The target is a beta-hydroxyacyl-ACP dehydratase from an Omnitrophica bacterium, possibly a single domain of it: MMRFLEAEIERLDGEEKVFQGCARFTGEEPFFRDHFPGYPLVPGVLLLECMRGTCMRALEFADRPVRLKETSRVRFIRPVQPPSELITVVRVDSESPLKVRAEIQDANQQKVATAAFVFEWSEGSV

The starting design is an 88-residue minibinder: NDDNESLELELKLEKVKIKVKVKLNSDGTVTTEIESTNGNVDEVLYEVLLAVEEIVIEKAEELSKREILKEIKEAIKKLFRRFLRRLQ

Predicted structure:
């Protein structure tokens, strides 16, 4: 799986439960060769990974892993062609159950994709 | 189904539910909505997304919206059948 998310996310000013992350696509990434010749398009699966990955990073405050329980309301609204810079905005709606919403915006703040996730804390040690 | 520019398909099993809705918007964009009851169906989700993108990109200039939706519907049904076979 290619790594296109920046390692850092940031809390939006004035919002304690809202975070954002950045993903950049240059057009030189190998997957554009076959997706699609003459019409490079960021695959929807990578947009979903951007949203899920940003949500997971926003949740890892306590050094506790999370397990994805449910994915819903996945919507792909606008195609994305390289070069592009995408901002994923994540909101933690609830901590019990652990509900998180994500939205990807392009450089013009136009909505690209959305998703909702339910996670659970993974109790990995006894 | 009140909109000739959309389709909806659902795969429902005892522990897995996948619901896919595809809408061809008036501005030429495509909205694909997918719901699942767990993350273990990610492969089918990805295959559905790729199939929709491929059909829209390759066929948008040749086919009507109705024909595009028909092709997407058949592609998703094929993916659901393959997924069911892999569960066995």
């Amino acid at each position: 799986m290619m790594r296109f998310l920046e390692a850092e996310i940031e809390r939006l000013d004035g919002e304690e439960k809202v975070f954002q992350g950045c993903a950049r696509f240059t057009g030189e990434e190998p997957f554009f060769r076959d997706h699609f010749p003459g019409y490079p398009l960021v695959p929807g699966v990578l947009l979903l990974e951007c949203m899920r990955g940003t949500c997971m990073r926003a949740l890892e405050f306590a050094d506790r892993p999370v397990r994805l329980k449910e994915t819903s309301r996945v919507r792909f609204i606008r195609p994305v062609q390289p070069p592009s810079e995408l901002i994923t905005v994540v909101r933690v709606d609830s901590e019990s159950p652990l509900k998180v919403r994500a939205e990807i915006q392009d450089a013009n703040q136009q909505k690209v994709a959305t998703a909702a996730f339910v996670f659970e804390w993974s109790e990995g040690s006894v | 189904n009140d909109d000739n520019e959309s389709l909806e398909l659902e795969l429902k099993l005892e522990k897995v539910k996948i619901k896919v809705k595809v809408k061809l918007n008036s501005d030429g964009t495509v909205t694909t909505e997918i719901e699942s009851t767990n993350g273990n169906v990610d492969e089918v989700l990805y295959e559905v997304l790729l199939a929709v993108e491929e059909i829209v990109i390759e066929k948008a200039e040749e086919l009507s919206k109705r024909e595009i939706l028909k092709e997407i519907k058949e592609a998703i049904k094929k993916l659901f059948r393959r997924f069911l076979r892999r569960l066995q």

The site has two adjoining parts. Target residues L68 to F76 form a mostly extended stretch, whose backbone pairs with the binder's third strand and the loop after it. Beside this, the binder's first helix lies against a target helix bearing G44, V45, L48, E49 and R52, and reaches a target loop bearing H35, F36 and Y39. All structures and binding outcomes here are computational estimates, and none has been measured.

## Step 1: D27A, T31A, E33W, E53L

Binder D27 and T31 lightly touch the target around F76 to R78, and E33 forms a salt bridge with target R75. Binder E53 hydrogen bonds to target H35 and the G44 backbone while resting against F36 and P43. According to the prediction, these substitutions make the binder worse at holding the target, so the starting design stays. No reliable pose emerges. Losing the glutamates' polar contacts is a plausible cause, though no substitution is isolated.

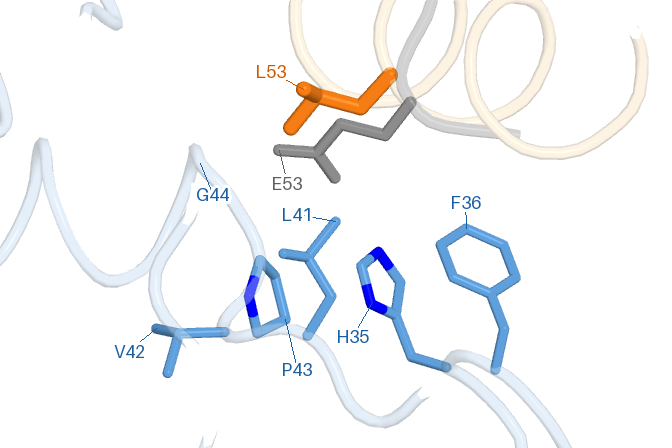
E53L near target H35, F36, P43 and G44, with the old side chain gray, the new one orange and target residues blue. The close-ups each come from a single predicted structure, whose polar contacts are dashed; the description keeps to bonds found in a majority of the models.

## Step 2: I34S, N38Q, L49I

Binder I34 pairs its backbone with target V74, N38 grazes target K69 and E70, and L49 sits against target V45 and F76. This form of the binder is predicted to grip the target about as tightly, and is not kept. I49 additionally reaches target G44, but S34 loses the pairing, Q38 finds no lasting partner, and binder T32 loses its backbone bond to target F76. Gains and losses may cancel.

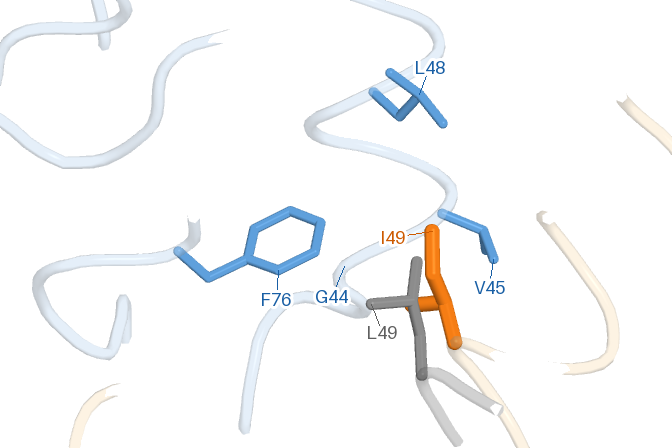
L49I beside target G44, V45, L48 and F76.

## Step 3: T31I, L45M, Y46F, I57V

Binder T31 brushes target F76 and I77, L45 meets target L48, and I57 meets target F36, Y39 and L41. Binder Y46 rests on target V45 and hydrogen bonds to E49 and R52. The computed binding call is essentially no change, and the starting design stays. I31 and M45 make only light contact, and V57 loses target L41. F46 retains the V45 contact without the hydrogen bonds, suggesting that the tyrosine hydroxyl is dispensable here.

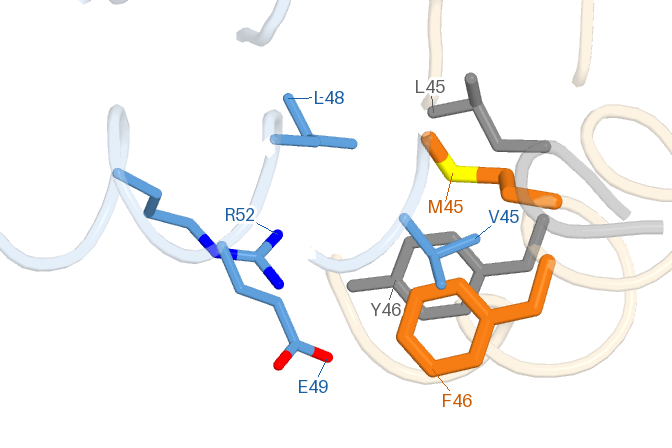
Y46F and L45M beside target V45, L48, E49 and R52.

## Step 4: T32I, L49I, E54K

Binder T32 pairs its backbone with target F76, L49 contacts target V45 and F76, and E54 leans on target F36. With these substitutions, the modelled binder appears to bind more tightly, and all three are carried forward. I32 keeps the backbone bond and adds packing against F76, I49 extends to target G44, and K54 stays against F36. Better hydrophobic cover of the F76 ring may explain the gain, but the credit cannot be divided.

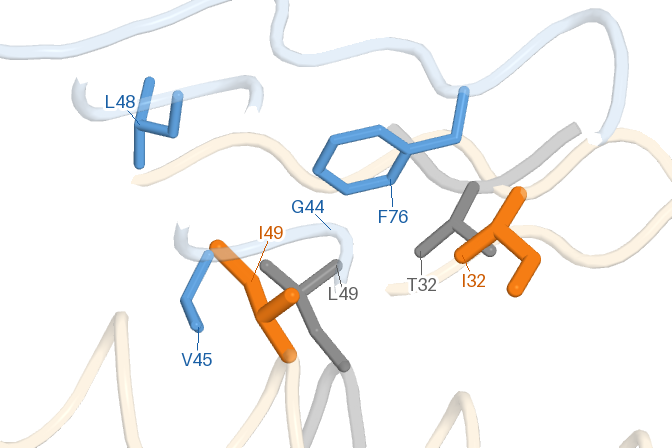
L49I and T32I around target G44, V45, L48 and F76.

## Step 5: I32L

Binder I32 holds target F76 through both backbone and side chain. In the prediction, the binder with I32L roughly matches the best design so far, so isoleucine stays. Leucine preserves both kinds of contact, which suggests that the branching of this aliphatic side chain matters little.

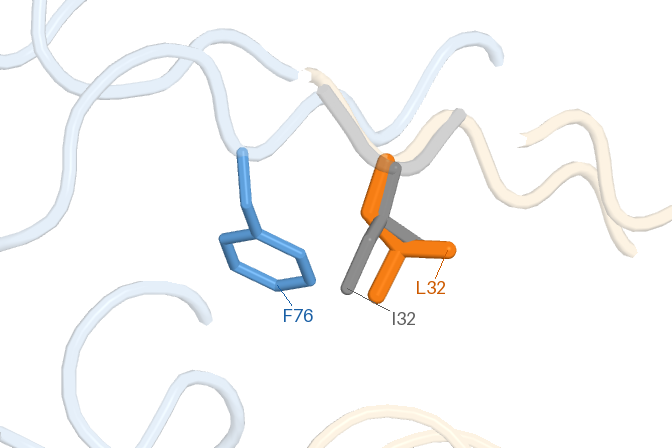
I32L next to target F76.

## Step 6: E33L

Binder E33 lies along target R75 and pairs with its positive charge. According to the prediction, E33L makes the binder worse at holding the target, and it is dropped. Leucine settles against target S72 and R73 instead. The salt bridge disappears, as does the backbone bond between binder I32 and target F76, so the charge pair probably helps keep the strands aligned.

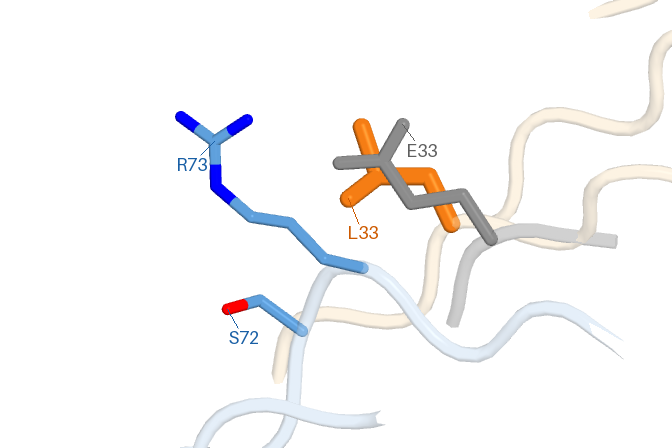
E33L near target S72 and R73, with the old binder laid onto the new pose.

## Step 7: I32A, I49R, E53A, I57F

Binder I32 and I49 share target F76, with I49 also against G44 and V45. Binder E53 bonds to target H35 and G44, and I57 meets target F36 and Y39. This form is predicted to grip the target far less tightly, and is discarded. Its placement is too uncertain to assign contacts. Putting a charge into a nonpolar patch while removing nearby packing and hydrogen bonds offers several possible causes.

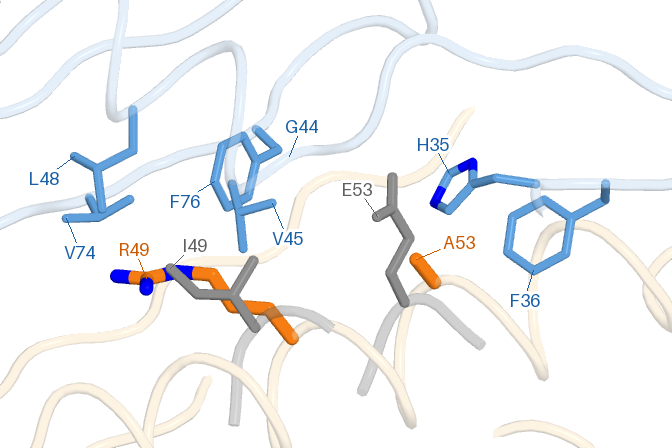
I49R and E53A near target H35, G44, V45 and F76, with the variant laid onto the earlier pose.

## Step 8: E35Q, N40Y, L50N, E61R

Binder E35 grazes target S72 and R73, N40 grazes target K69, L50 rests on target V45, and E61 has no regular partner. The computed binding call is a loss, and nothing is kept. Q35 hydrogen bonds to target E70, N50 scarcely reaches V45, and Y40 and R61 make no lasting contact. The pose shifts: binder I32 now pairs with target V74 instead of F76, displacing binder I34. This slip in strand register may account for the loss, though its trigger is unclear.

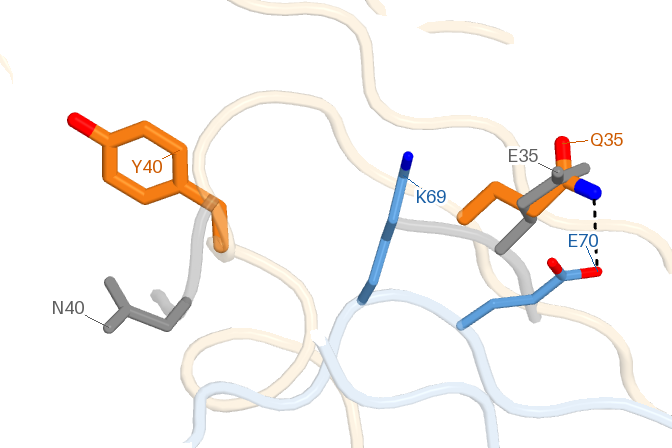
E35Q and N40Y near target K69 and E70, with the old binder laid onto the new pose.

## Step 9: E53R

Binder E53 hydrogen bonds to target H35 and the backbone of G44. With E53R alone, the modelled binder appears to bind far less tightly, so glutamate stays. No dependable pose results. A carboxylate can accept hydrogen bonds from a backbone amide and a histidine, whereas arginine is a larger, positively charged donor. The site probably needs an acceptor of about glutamate's size.

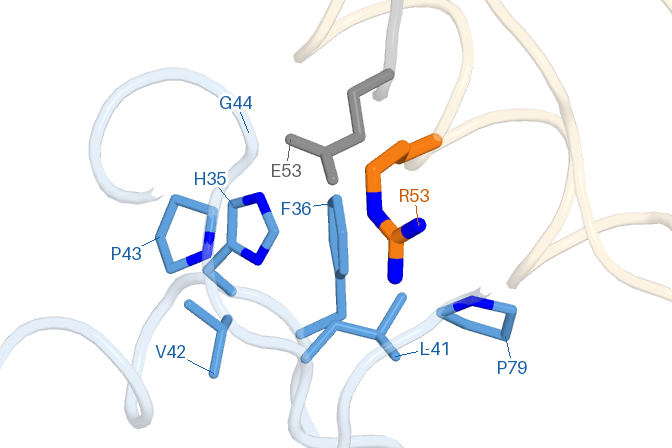
E53R near target H35, F36, P43 and G44, with the variant laid onto the earlier pose.

## Step 10: V30T, G39N, I49Y

Binder V30 skims target F76 and I77, G39 skims target K69 and E70, and I49 fits against target G44, V45 and F76. The substituted binder is predicted to fall far short of the best design so far, and is set aside. It cannot be placed reliably. Tyrosine may be too bulky for position 49, although the other substitutions could contribute.

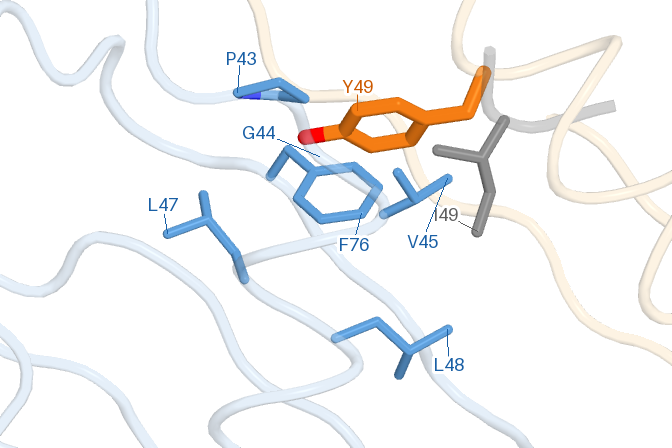
I49Y among target G44, V45, L48 and F76, with the variant laid onto the earlier pose.

## Step 11: E35P, S36A, I49D, E53S

Binder E35 and S36 lightly touch the target from T71 to R73. Binder I49 covers the nonpolar patch at target V45 and F76, and E53 bonds to target H35 and G44. According to the prediction, this set makes the binder far worse at holding the target, and it is rejected. With no trustworthy pose, the reasons are conjecture: aspartate is costly to bury, serine may be too short to replace glutamate, and proline may distort the loop.

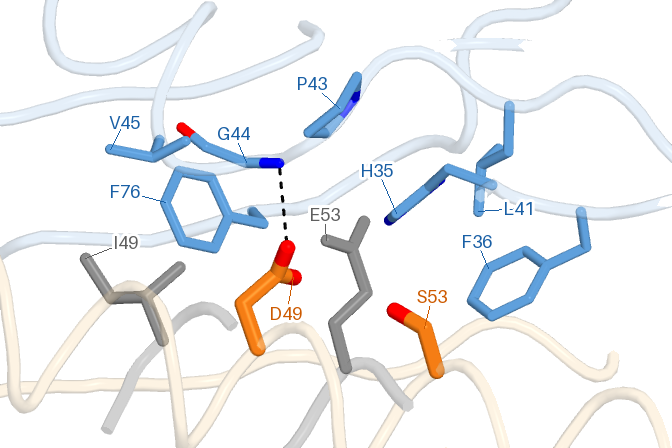
I49D and E53S near target H35, F36, G44, V45 and F76.

## Step 12: T29M, N40M, I57L

Binder T29 has no consistent contact at this stage, N40 brushes target K69, and I57 meets target F36 and Y39. This form is expected to grip the target about as tightly, and is not adopted. L57 keeps both aromatic partners, M29 reaches target R78 and P79, and M40 stays free. Binder N38 gains a backbone bond to target K69 while I32 loses its bond to target F76, perhaps an even trade.

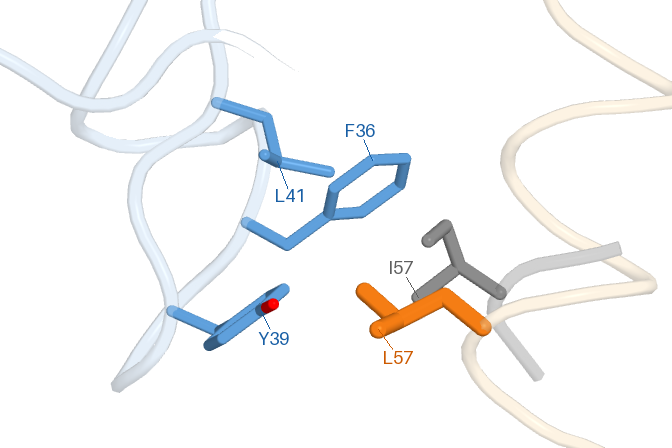
I57L beside target F36, Y39 and L41.

## Step 13: I49Q

Binder I49 nestles against target G44, V45 and F76. The computed binding call for I49Q is a loss, so isoleucine stays. Glutamine still touches G44 and F76, and even hydrogen bonds to the G44 backbone, but gives up V45. Binder Y46 also loses packing against target L48 and E49. New salt bridges to target R73 and R78 do not compensate, suggesting that nonpolar fit here matters more than added polar contacts.

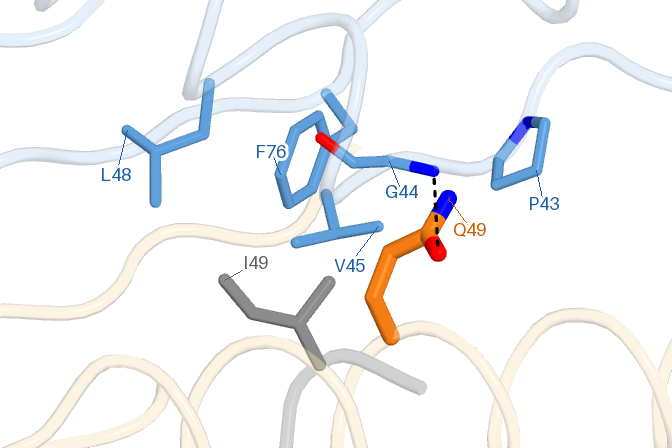
I49Q among target G44, V45, L48 and F76.

## Step 14: I57V

Binder I57 lies against the rings of target F36 and Y39. With I57V, the modelled binder appears to bind more tightly, and valine is carried forward. It touches the same residues with one carbon fewer, so the contacts do not explain the gain. The same substitution belongs to the neutral set in step 3, where its companions or the different background may mask a benefit.

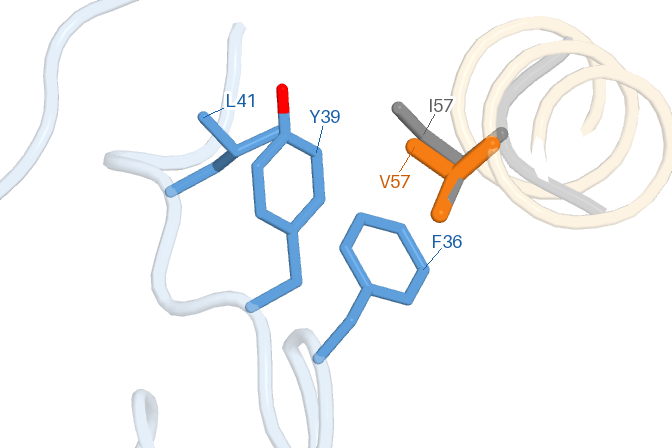
I57V beside target F36, Y39 and L41.

## Step 15: E35G, N38P, G39A, L45M

The binder loop makes only glancing contacts at these positions: E35 with target S72, N38 with target K69 and E70, and G39 with target L68. Binder L45 has no stable partner in this design. The substituted binder is predicted to outbind the best design so far by a wide margin, and all four substitutions are carried forward.

A39 now rests against target L68 and K69 and forms a backbone bond with K69, while M45 meets target T71. Binder S36 gains a hydrogen bond to target E70, and T37 pairs its backbone with target T71. G35 and P38 themselves still touch lightly. Glycine's flexibility and proline's rigidity may together let the loop follow the target strand, though no single substitution can be credited.

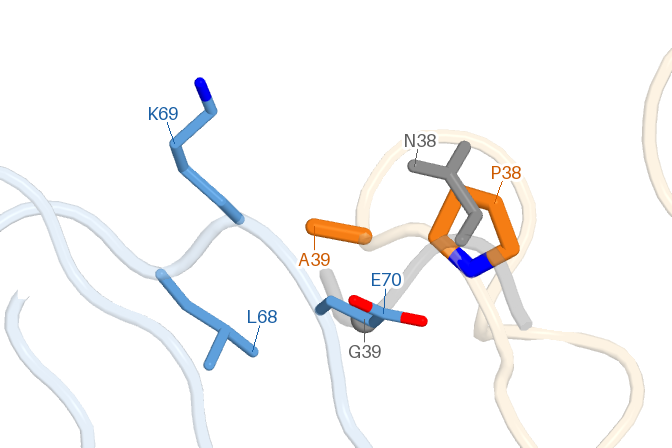
G39A and N38P along target L68, K69 and E70, with the old binder laid onto the new pose.

## Step 16: T31I, T37V, Y46R

Binder T31 skims target R75 to I77, and T37 pairs with target T71. Binder Y46 lies against target V45, L48 and E49, hydrogen bonding to the last. According to the prediction, these substitutions leave the binder about as good at holding the target, and none is kept. I31 remains peripheral, and V37 preserves the backbone bond. R46 keeps V45 and forms a salt bridge with E49, but repulsion from nearby target R52 may offset that attraction.

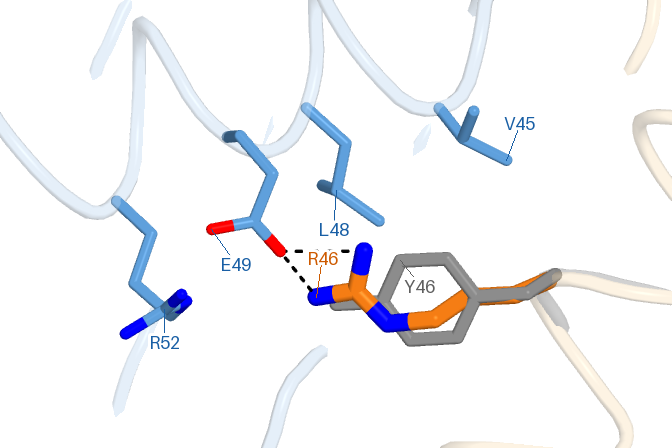
Y46R beside target V45, L48, E49 and R52.

## Step 17: I32T, A39P, L50S

Binder I32 and A39 each combine packing with a backbone bond, to target F76 and K69 respectively, and L50 covers target V45. This form is predicted to grip the target far less tightly, and is discarded. T32 keeps only its backbone bond, and S50 hardly reaches V45. P39 still touches the target but lacks an amide hydrogen, and the K69 bond is gone. Binder T37 and M45 also lose target T71, which pairs with binder S36 instead. Thinner packing and a rearranged loop probably share the blame.

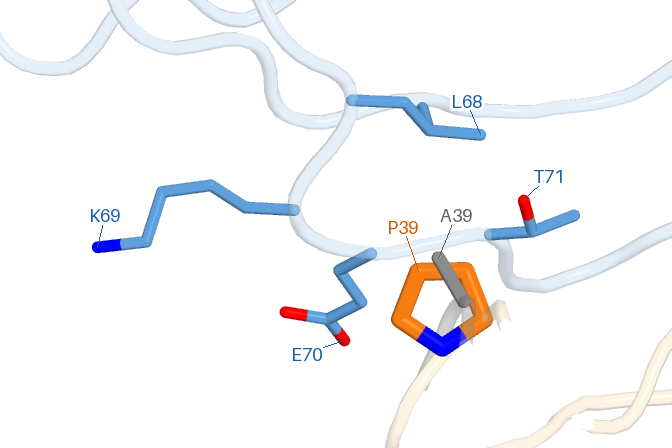
A39P along target L68, K69, E70 and T71.

## Step 18: S26P, S36K, Y46R

Binder S26 has no persistent contact, S36 hydrogen bonds to target E70, and Y46 meets target V45, L48 and E49. The computed binding call is essentially no change, and the set is not adopted. P26 remains unengaged, and K36 exchanges the hydrogen bond for packing against E70. R46 again pairs with target E49 close to the positive R52, consistent with a balance of attraction and repulsion.

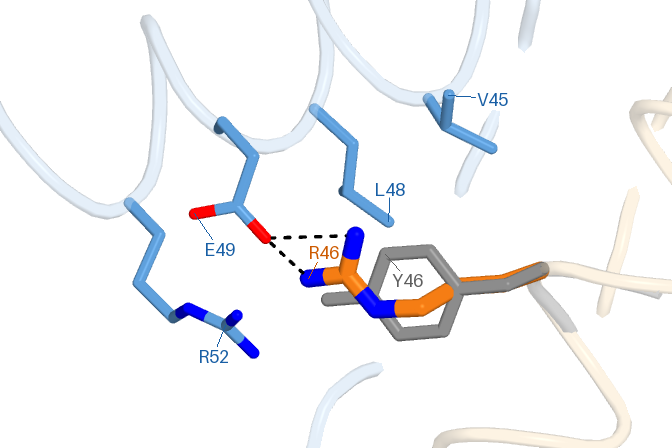
Y46R with target E49 and R52, alongside V45 and L48.

## The resulting design

The best design overall comes from step 15 and carries T32I, E35G, N38P, G39A, L45M, L49I, E54K and I57V. It is predicted to bind far better than the starting design, with a confidently modelled interface.

Its sequence is: NDDNESLELELKLEKVKIKVKVKLNSDGTVTIEIGSTPANVDEVMYEVILAVEKIVVEKAEELSKREILKEIKEAIKKLFRRFLRRLQ

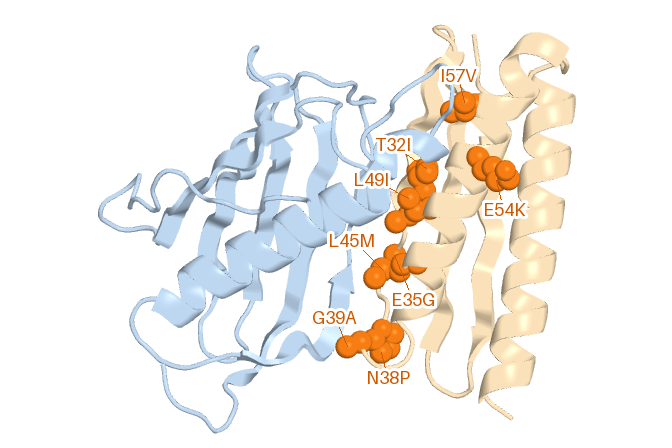
The whole final complex, with the target pale blue, the binder pale orange and side chains that differ from the start as orange spheres.

## What this target wants

The predictions favor a binder that follows the target's extended backbone, pairing binder positions 32, 34, 37 and 39 with target F76, V74, T71 and K69. Along this stretch they favor isoleucine or leucine at 32 to cover target F76, and glutamate at 33 to meet target R75. Binder G35, P38, A39 and M45 are supported as a group.

On the binder helix, they favor a medium aliphatic side chain at 49 against target G44, V45 and F76, and glutamate at 53 to bond with target H35 and the G44 backbone. Valine is preferred to isoleucine at 57, beside target F36 and Y39. Leucine at 50 seems worth keeping against target V45, although it is only ever replaced alongside other residues. Binder positions 31, 36 and 46 and the side chain at 37 look more tolerant.

The clearest things to avoid, each predicted to weaken binding by itself, are arginine at 53, glutamine at 49 and leucine at 33. Combined substitutions also argue, less directly, against charged or bulky aromatic residues at 49, removing the carboxylate at 53, small or polar residues at 32 and 50, and proline at 39.